The target was an integrating conjugative element protein from Gammaproteobacteria, or possibly one domain of it. Its binding site combined hydrophobic side chains from strands and helices with loops bearing several charged residues.

Target sequence: MRFRLIVLSALVASLSLSSGAEPVVIFDNGRTMRLPHQPQTLHVQTPVVANFDVQIEPLPVKTPSLSPGKVASRTIDRPYLDRPVFIVGADPLSIRWLRLHLAQLKQLNAIGLVVNVETQAQLRQLQNTAGGLAIHPLAGDAIAAQLALVHYPVLITSTRIEQ

Starting minibinder, 65 residues: QSRFFSEKDIRALLELLRRIRRLLRRIERGDYEDDDLGIFLFLLFIAYDRYRQMRREARRARRRQ

Here is the predicted structure of the unmutated complex.
């Protein structure tokens, strides 16, 4: 993990360096200019509120080409996909499926995409059901078109699409 | 000779690239987790696979002419 992050970090750091110049503030009146009172704004502690919920898309997320339903298992050939992905919505079928397959999804270290979800409360319910697996909101029409999907829930690996 | 991809295919690919670009910006800021890298790679594979399919379809369209 860290080795690959080091390579990506070097790439990202290169781009950041071109924009990461820090402002330098110099007070030299010979006397002090006070900073304005320093409130505890450091509080960026509000991060707690953000809680690192990295959303790819703001809610609501809608994917008109996908809906809950049955998915027939089939073999595919996508050897570049090294990490399995599962696709769900906020519907009862998706929640039940997620509970039923949770151990399998954790064993695979799969990543979840929620492709139809309206509210943050629905998203949190899915994230709680996932017990630590990542679930990210993302409109899935392009994925559905490319993989010939019309329904979720579904698990996608390098060799299979299955429910 | 189809020297161009269809407009529908181009729109679909551009939409994927827009989502990939948003993830890339978060990665550039150092604001990412291993799962974000996983989604980024997944979307790149979907985009690459789309491009390959577009090439195959363009070749087939030329043969039908």
């Amino acid at each position: 993990m860290r080795f690959r992050l080091i390579v990506l970090s070097a790439l990202v750091a290169s781009l950041s360096l071109s924009s990461g110049a820090e402002p330098v503030v110099i007070f030299d009146n010979g006397r002090t200019m006070r900073l304005p009172h320093q409130p505890q704004t450091l509080h960026v502690q509000t991060p707690v509120v953000a809680n690192f919920d990295v959303q790819i898309e703001p809610l609501p997320v809608k994917t008109p080409s996908l809906s809950p339903g049955k998915v027939a298992s089939r073999t595919i050939d996508r050897p570049y996909l090294d990490r399995p992905v599962f696709i769900v919505g906020a519907d009862p079928l998706s929640i039940r499926w997620l509970r039923l397959h949770l151990a399998q999804l954790k064993q695979l270290n799969a990543i979840g995409l929620v492709v139809n979800v309206e509210t943050q409360a629905q998203l949190r319910q899915l994230q709680n059901t996932a017990g630590g697996l990542a679930i990210h909101p993302l409109a899935g029409d392009a994925i559905a078109a490319q993989l010939a999907l019309v329904h979720y829930p579904v698990l996608i690996t390098s060799t299979r699409i299955e429910q | 000779q189809s020297r161009f991809f269809s407009e529908k295919d181009i729109r679909a690919l551009l939409e994927l690239l827009r989502r990939i670009r948003r993830l890339l910006r978060r990665i550039e800021r150092g604001d990412y987790e291993d799962d974000d890298l996983g989604i980024f790679l997944f979307l790149l594979f979907i985009a690459y696979d789309r491009y390959r399919q577009m090439r195959r379809e363009a070749r087939r369209a030329r043969r039908r002419q």

All structures and changes in binding were predicted by computer, with nothing measured at the bench. Each trial mutated the parent sequence, meaning the best binder so far.

## Trial 1: Positions 36 and 49

Asp36 to Arg was paired with Asp49 to His. Asp36 had grazed target Val54 and His136, while Asp49 formed a salt bridge with target Arg78 and a hydrogen bond with Gln146. Against the target, the variant was predicted to perform worse than the parent sequence. No reliable pose emerged, but losing the charge pair may have contributed.

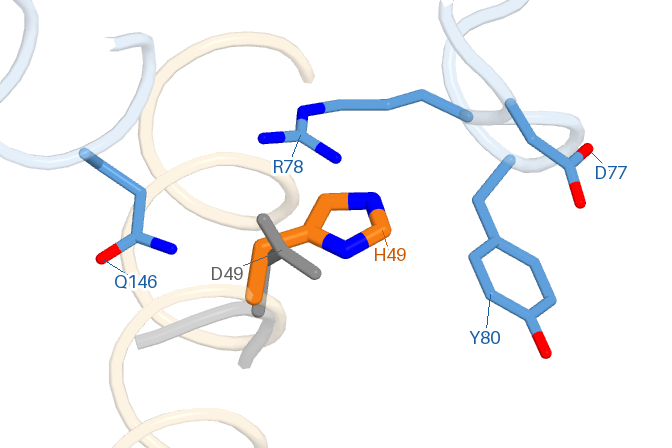
Asp49 to His overlaid on the earlier pose near target Arg78 and Gln146, with the old side chain gray, the new one orange and target residues blue. Throughout, dashed lines are the polar contacts of just the one model drawn; the description keeps to bonds found in a majority of the models.

## Trial 2: Position 39

Ile39 to Leu reshaped a side chain nestled against target Ile56, Ile111, Leu113 and His136. Put simply, the modelled binder stuck less tightly. Its placement was uncertain; since the two residues are isomers, shape presumably mattered here beyond hydrophobicity.

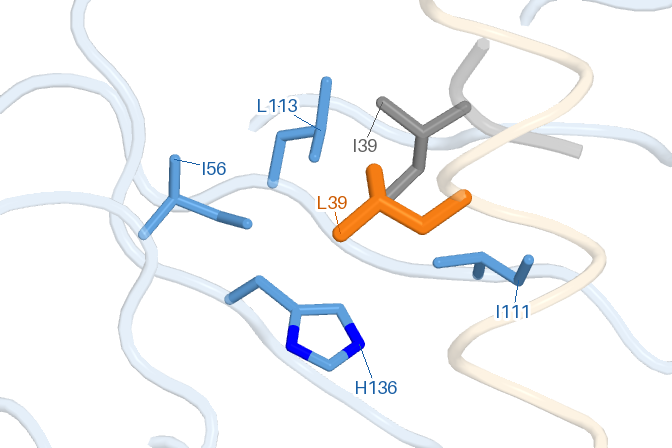
Ile39 to Leu among target Ile56, Ile111, Leu113 and His136.

## Trial 3: Positions 28 and 37

Glu28 to Gln accompanied Leu37 to Tyr. Glu28 had no lasting target contact, and Leu37 only brushed target Leu8. When both mutations entered the parent sequence, predicted binding declined. There was no dependable structure to explain why.

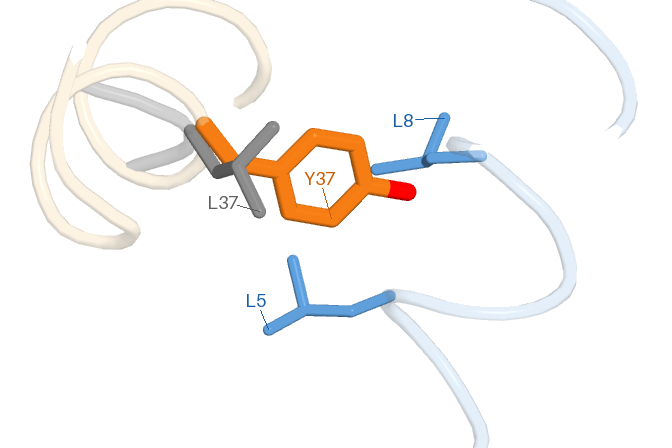
Leu37 to Tyr on the earlier pose, near target Leu5 and Leu8.

## Trial 4: Position 53

Gln53 to Tyr replaced a hydrogen-bond partner of target Gln146. In terms of predicted binding, this made the binder inferior to the parent sequence. The new contacts were uncertain, but a rigid ring may have been unable to reproduce the amide's bond.

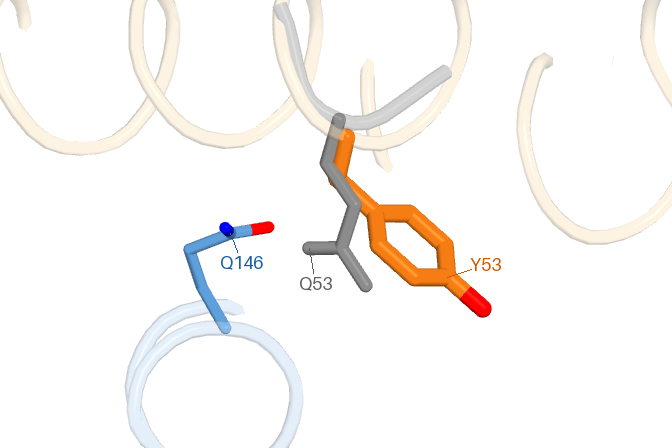
Gln53 to Tyr on the earlier pose, beside target Gln146.

## Trial 5: Positions 32 and 35

Tyr32 to Lys came with Asp35 to Trp. Tyr32, in a loop, had skimmed target Leu5; Asp35 paired with target Arg83 and rested on Ala134. The variant performed worse against the target in the prediction. It could not be placed reliably, though tryptophan could not have kept the salt bridge.

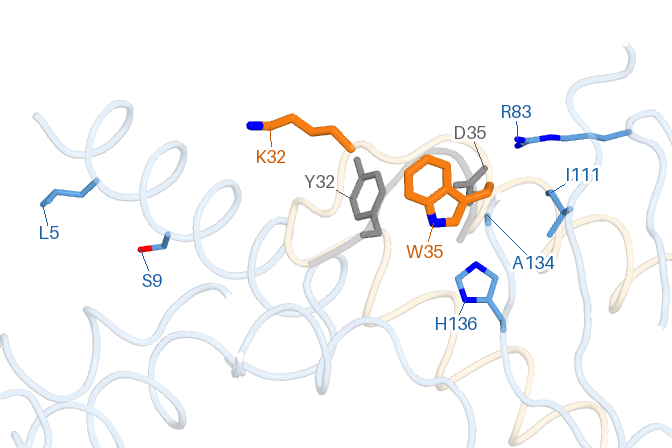
Asp35 to Trp and Tyr32 to Lys, with target Leu5, Arg83 and Ala134.

## Trial 6: Position 34

Asp34 to Trp altered a residue whose backbone hydrogen-bonded to target Arg83. The resulting binder was expected to hold less tightly. No clear pose was obtained. A backbone bond needs no particular side chain, so the indole's bulk was a possible cause.

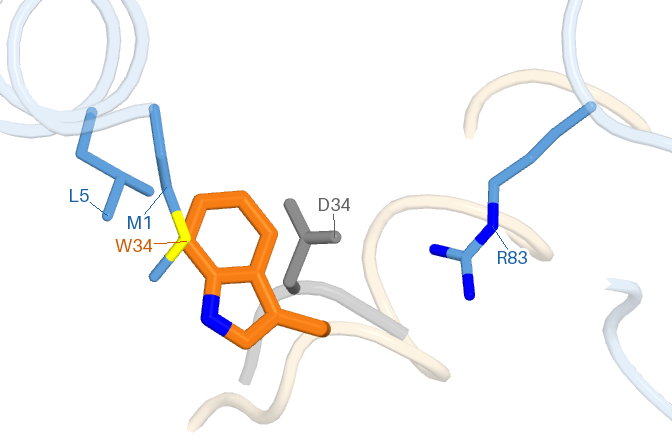
Asp34 to Trp on the earlier pose, near target Met1, Leu5 and Arg83.

## Trial 7: Positions 33 and 39

Glu33 to Asn changed a loop residue with no stable target partner, and Ile39 to Val shortened the side chain facing target Ile56, Ile111, Leu113 and His136. With both introduced, predicted binding improved, and they were carried forward.

In a shifted pose, Val39 retained target Leu113 and His136, binder Asp36 gained a hydrogen bond to that histidine, and Asn33 remained unengaged. Valine keeps the beta branching that leucine lacks, so the patch may favor a compact, beta-branched residue, although the two mutations were not separated.

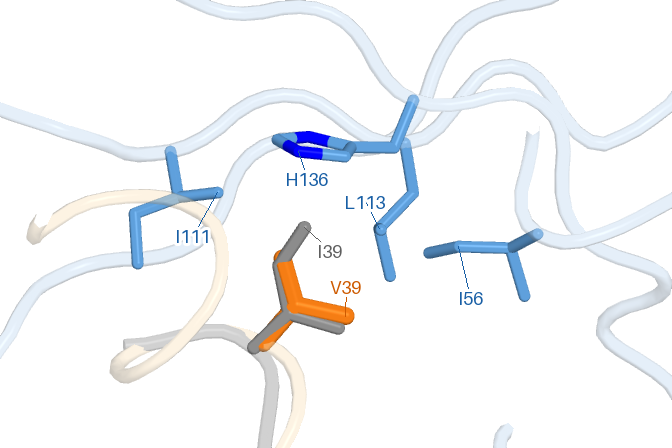
Ile39 to Val among target Ile56, Ile111, Leu113 and His136.

## Trial 8: Positions 29 and 50

Arg29 to Met and Arg50 to Met removed two positive charges. Arg29 had lightly touched target Val54, and Arg50 lay against target Gln146. In computed binding, the variant was far inferior to the parent sequence. It had no trustworthy pose, and those modest contacts did not explain so large a loss.

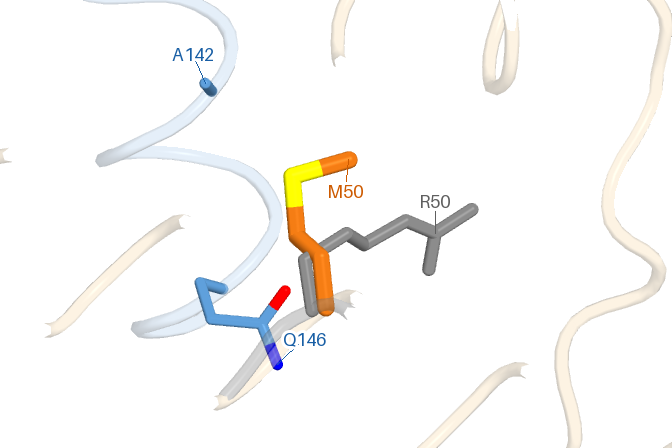
Arg50 to Met on the earlier pose, near target Ala142 and Gln146.

## Trial 9: Positions 26 and 35

Arg26 to Lys was combined with Asp35 to Leu. Arg26 had hydrogen-bonded to the backbone of target Val54, while Asp35 bridged to target Arg83. The variant was predicted to perform far worse. Its contacts were unresolved, but both replacements of Asp35 were consistent with a need for its charge, though neither was tested alone.

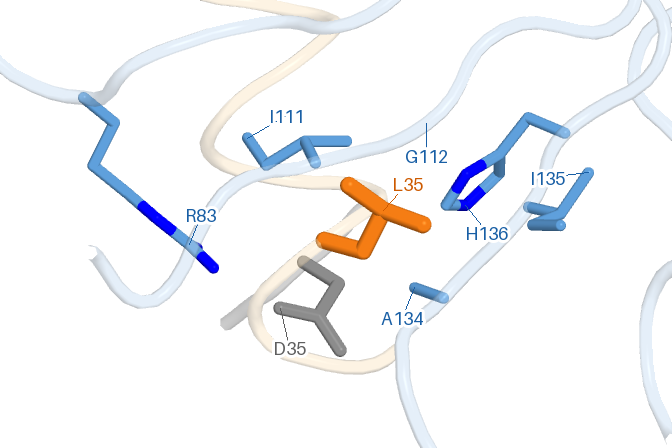
Asp35 to Leu on the earlier pose, near target Arg83, Ile111 and Ala134.

## Trial 10: Position 19

Arg19 to Ile replaced a residue that leaned on target Glu57 and Leu138 and formed a salt bridge with the former. The mutation made the modelled binder stick more tightly and was kept.

Ile19 still touched both residues. As the pose adjusted, binder Arg18 took over the salt bridge, although binder Leu43 left target Leu138 and binder Glu15 approached the like-charged target Asp141. Nonpolar packing apparently sufficed at position 19 when a neighbor supplied the charge.

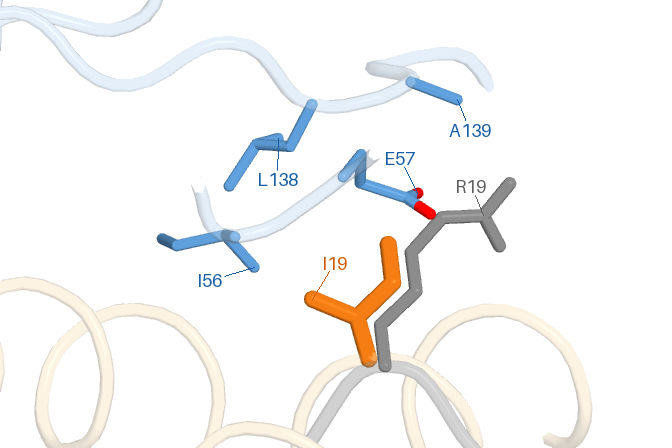
Arg19 to Ile beside target Glu57 and Leu138.

## Trial 11: Positions 41 and 45

Leu41 to Gln accompanied Phe45 to Arg. Leu41 had no consistent target contact, whereas Phe45 lay on target Tyr80 and Leu81. When the pair was introduced, predicted binding improved greatly, giving a new parent sequence.

Arg45 stayed on target Tyr80, and Gln41 grazed target Asp82. The binder moved, its Leu17 reaching target Leu15 and its Arg50 making a backbone hydrogen bond with target Gln146. Polar residues may have suited this partly charged loop, but neither mutation could be credited alone.

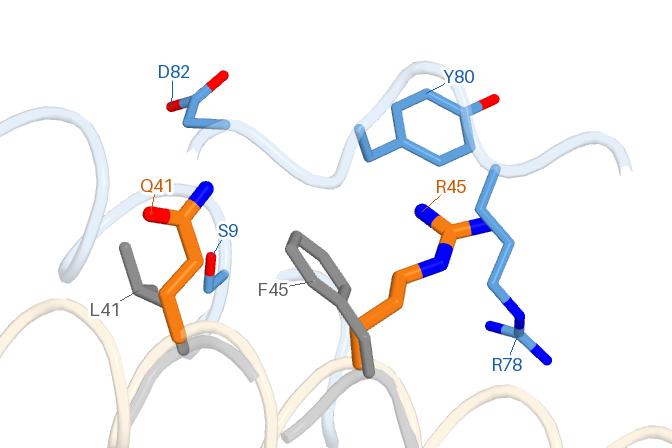
Phe45 to Arg and Leu41 to Gln near target Tyr80 and Asp82, with the old binder overlaid on the new pose.

## Trial 12: Position 46

Ile46 to Glu put a charge where the binder had packed against target Ile143, Gln146 and Leu147. In predicted binding, the result was far inferior to the parent sequence.

Glu46 lost both hydrophobic partners and paired with target Arg78, while binder Asp49 lost its own bridge to that arginine. The binder seemingly gave up nonpolar packing merely to exchange one salt bridge for another.

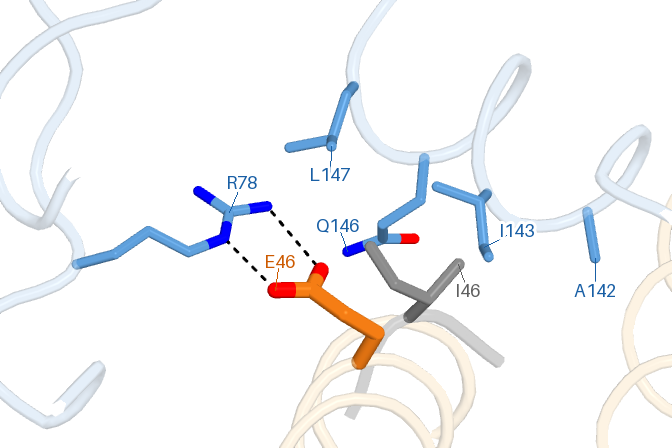
Ile46 to Glu among target Arg78, Ile143, Gln146 and Leu147.

## Trial 13: Positions 28 and 34

Glu28 to Gln was joined by Asp34 to Gln. Glu28 still lacked a target partner, and Asp34 now only brushed target Arg83. The variant was computed to perform on par with the parent sequence, which was retained. Gln34 made a backbone hydrogen bond to that arginine and Gln28 stayed free, suggesting that neither acid was essential.

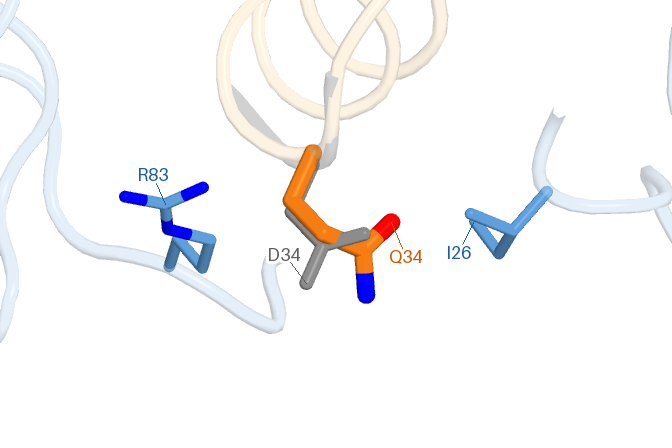
Asp34 to Gln near target Ile26 and Arg83, with the old binder overlaid on the new pose.

## Trial 14: Positions 36 and 49

Asp36 to Gly and Asp49 to Pro replaced the respective partners of target His136 and Arg78. This binder was predicted to stick far less tightly.

Gly36 merely skimmed target Val54, and Pro49 held no stable contact. New bonds from binder Arg45 to target Tyr80 and Asp82 evidently did not compensate. Glycine and proline may also have destabilized the binder's second helix.

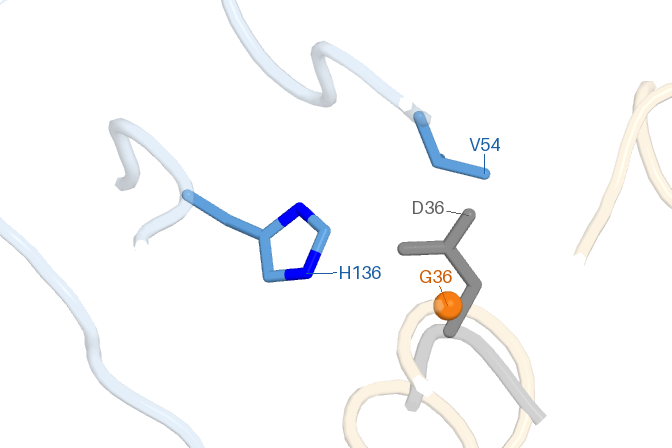
Asp36 to Gly near target Val54 and His136, with the old binder overlaid on the new pose.

## Trial 15: Position 40

Phe40 to Lys changed a second-helix residue without a persistent target contact. On its introduction, predicted binding declined sharply. Lys40 found no partner either; the pose shifted, with binder Asp35 leaving target Ile111 and binder Ile19 meeting target Ile56. The contacts offered no clear explanation.

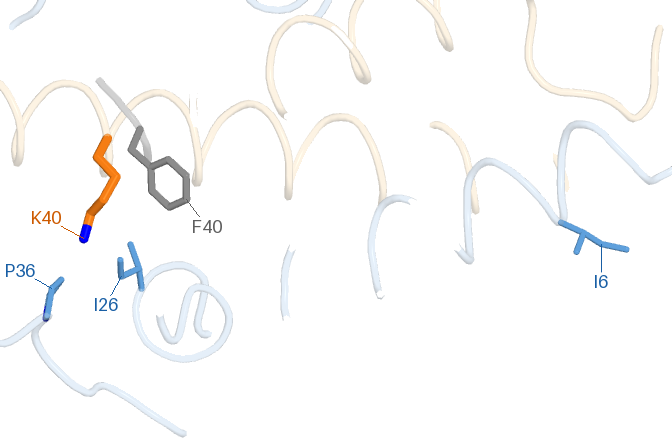
Phe40 to Lys with target Ile6, Ile26 and Pro36.

## Trial 16: Positions 38 and 51

Gly38 to Ala came with Tyr51 to Glu. Gly38 had scarcely reached target Ile111, and Tyr51 had no regular target contact. In terms of expected binding, the pair made the binder superior to the parent sequence, and both were kept.

In the adjusted pose, Ala38 packed against target Arg83 and Ile111, while Glu51 stayed unengaged. The added methyl plausibly filled a gap and steadied the helix, though Glu51 may also have contributed.

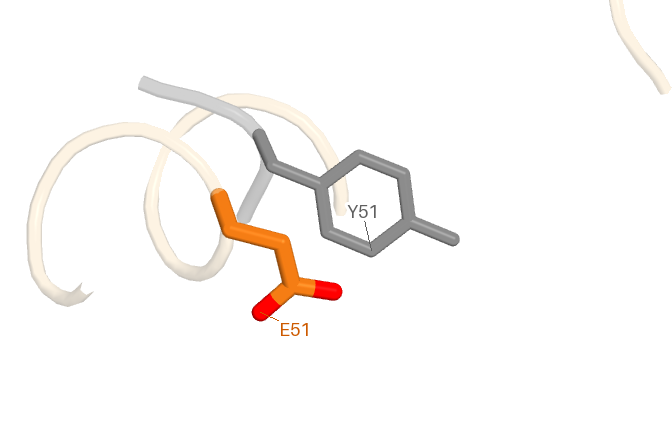
Tyr51 to Glu, with no target residue near enough to be drawn.

## What the predictions favored

The best design came from trial 16 and ranked far above the start. It carried Arg19 to Ile, Glu33 to Asn, Gly38 to Ala, Ile39 to Val, Leu41 to Gln, Phe45 to Arg and Tyr51 to Glu.

Final sequence: QSRFFSEKDIRALLELLRIIRRLLRRIERGDYNDDDLAVFQFLLRIAYDRERQMRREARRARRRQ

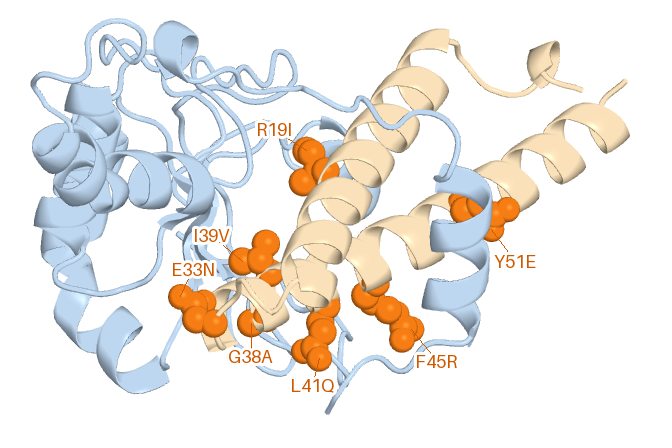
The final complex, with the target pale blue, the binder pale orange and side chains differing from the start as orange spheres.

The predictions favored a closely fitted nonpolar core on the binder's second helix: small Ala38 and beta-branched Val39 against the target's strands, aromatic Phe42 (never varied) on target Leu81, Val85, Leu113 and Ile143, and Ile46 on target Ile143 and Leu147. Around it, binder Asp35, Asp36 and Asp49 met target Arg83, His136 and Arg78, respectively. The best design also had isoleucine at 19, arginines at 18, 26, 45 and 50, and Phe40, which now touched target Leu8.

The predictions argued against glutamate at binder position 46, lysine at 40, leucine at 39 and large aromatics at 34 or 53. On the less certain evidence of paired mutations, they also disfavored removing the three flanking aspartates, replacing the arginines at 26, 29 and 50, or putting glycine and proline into the second helix.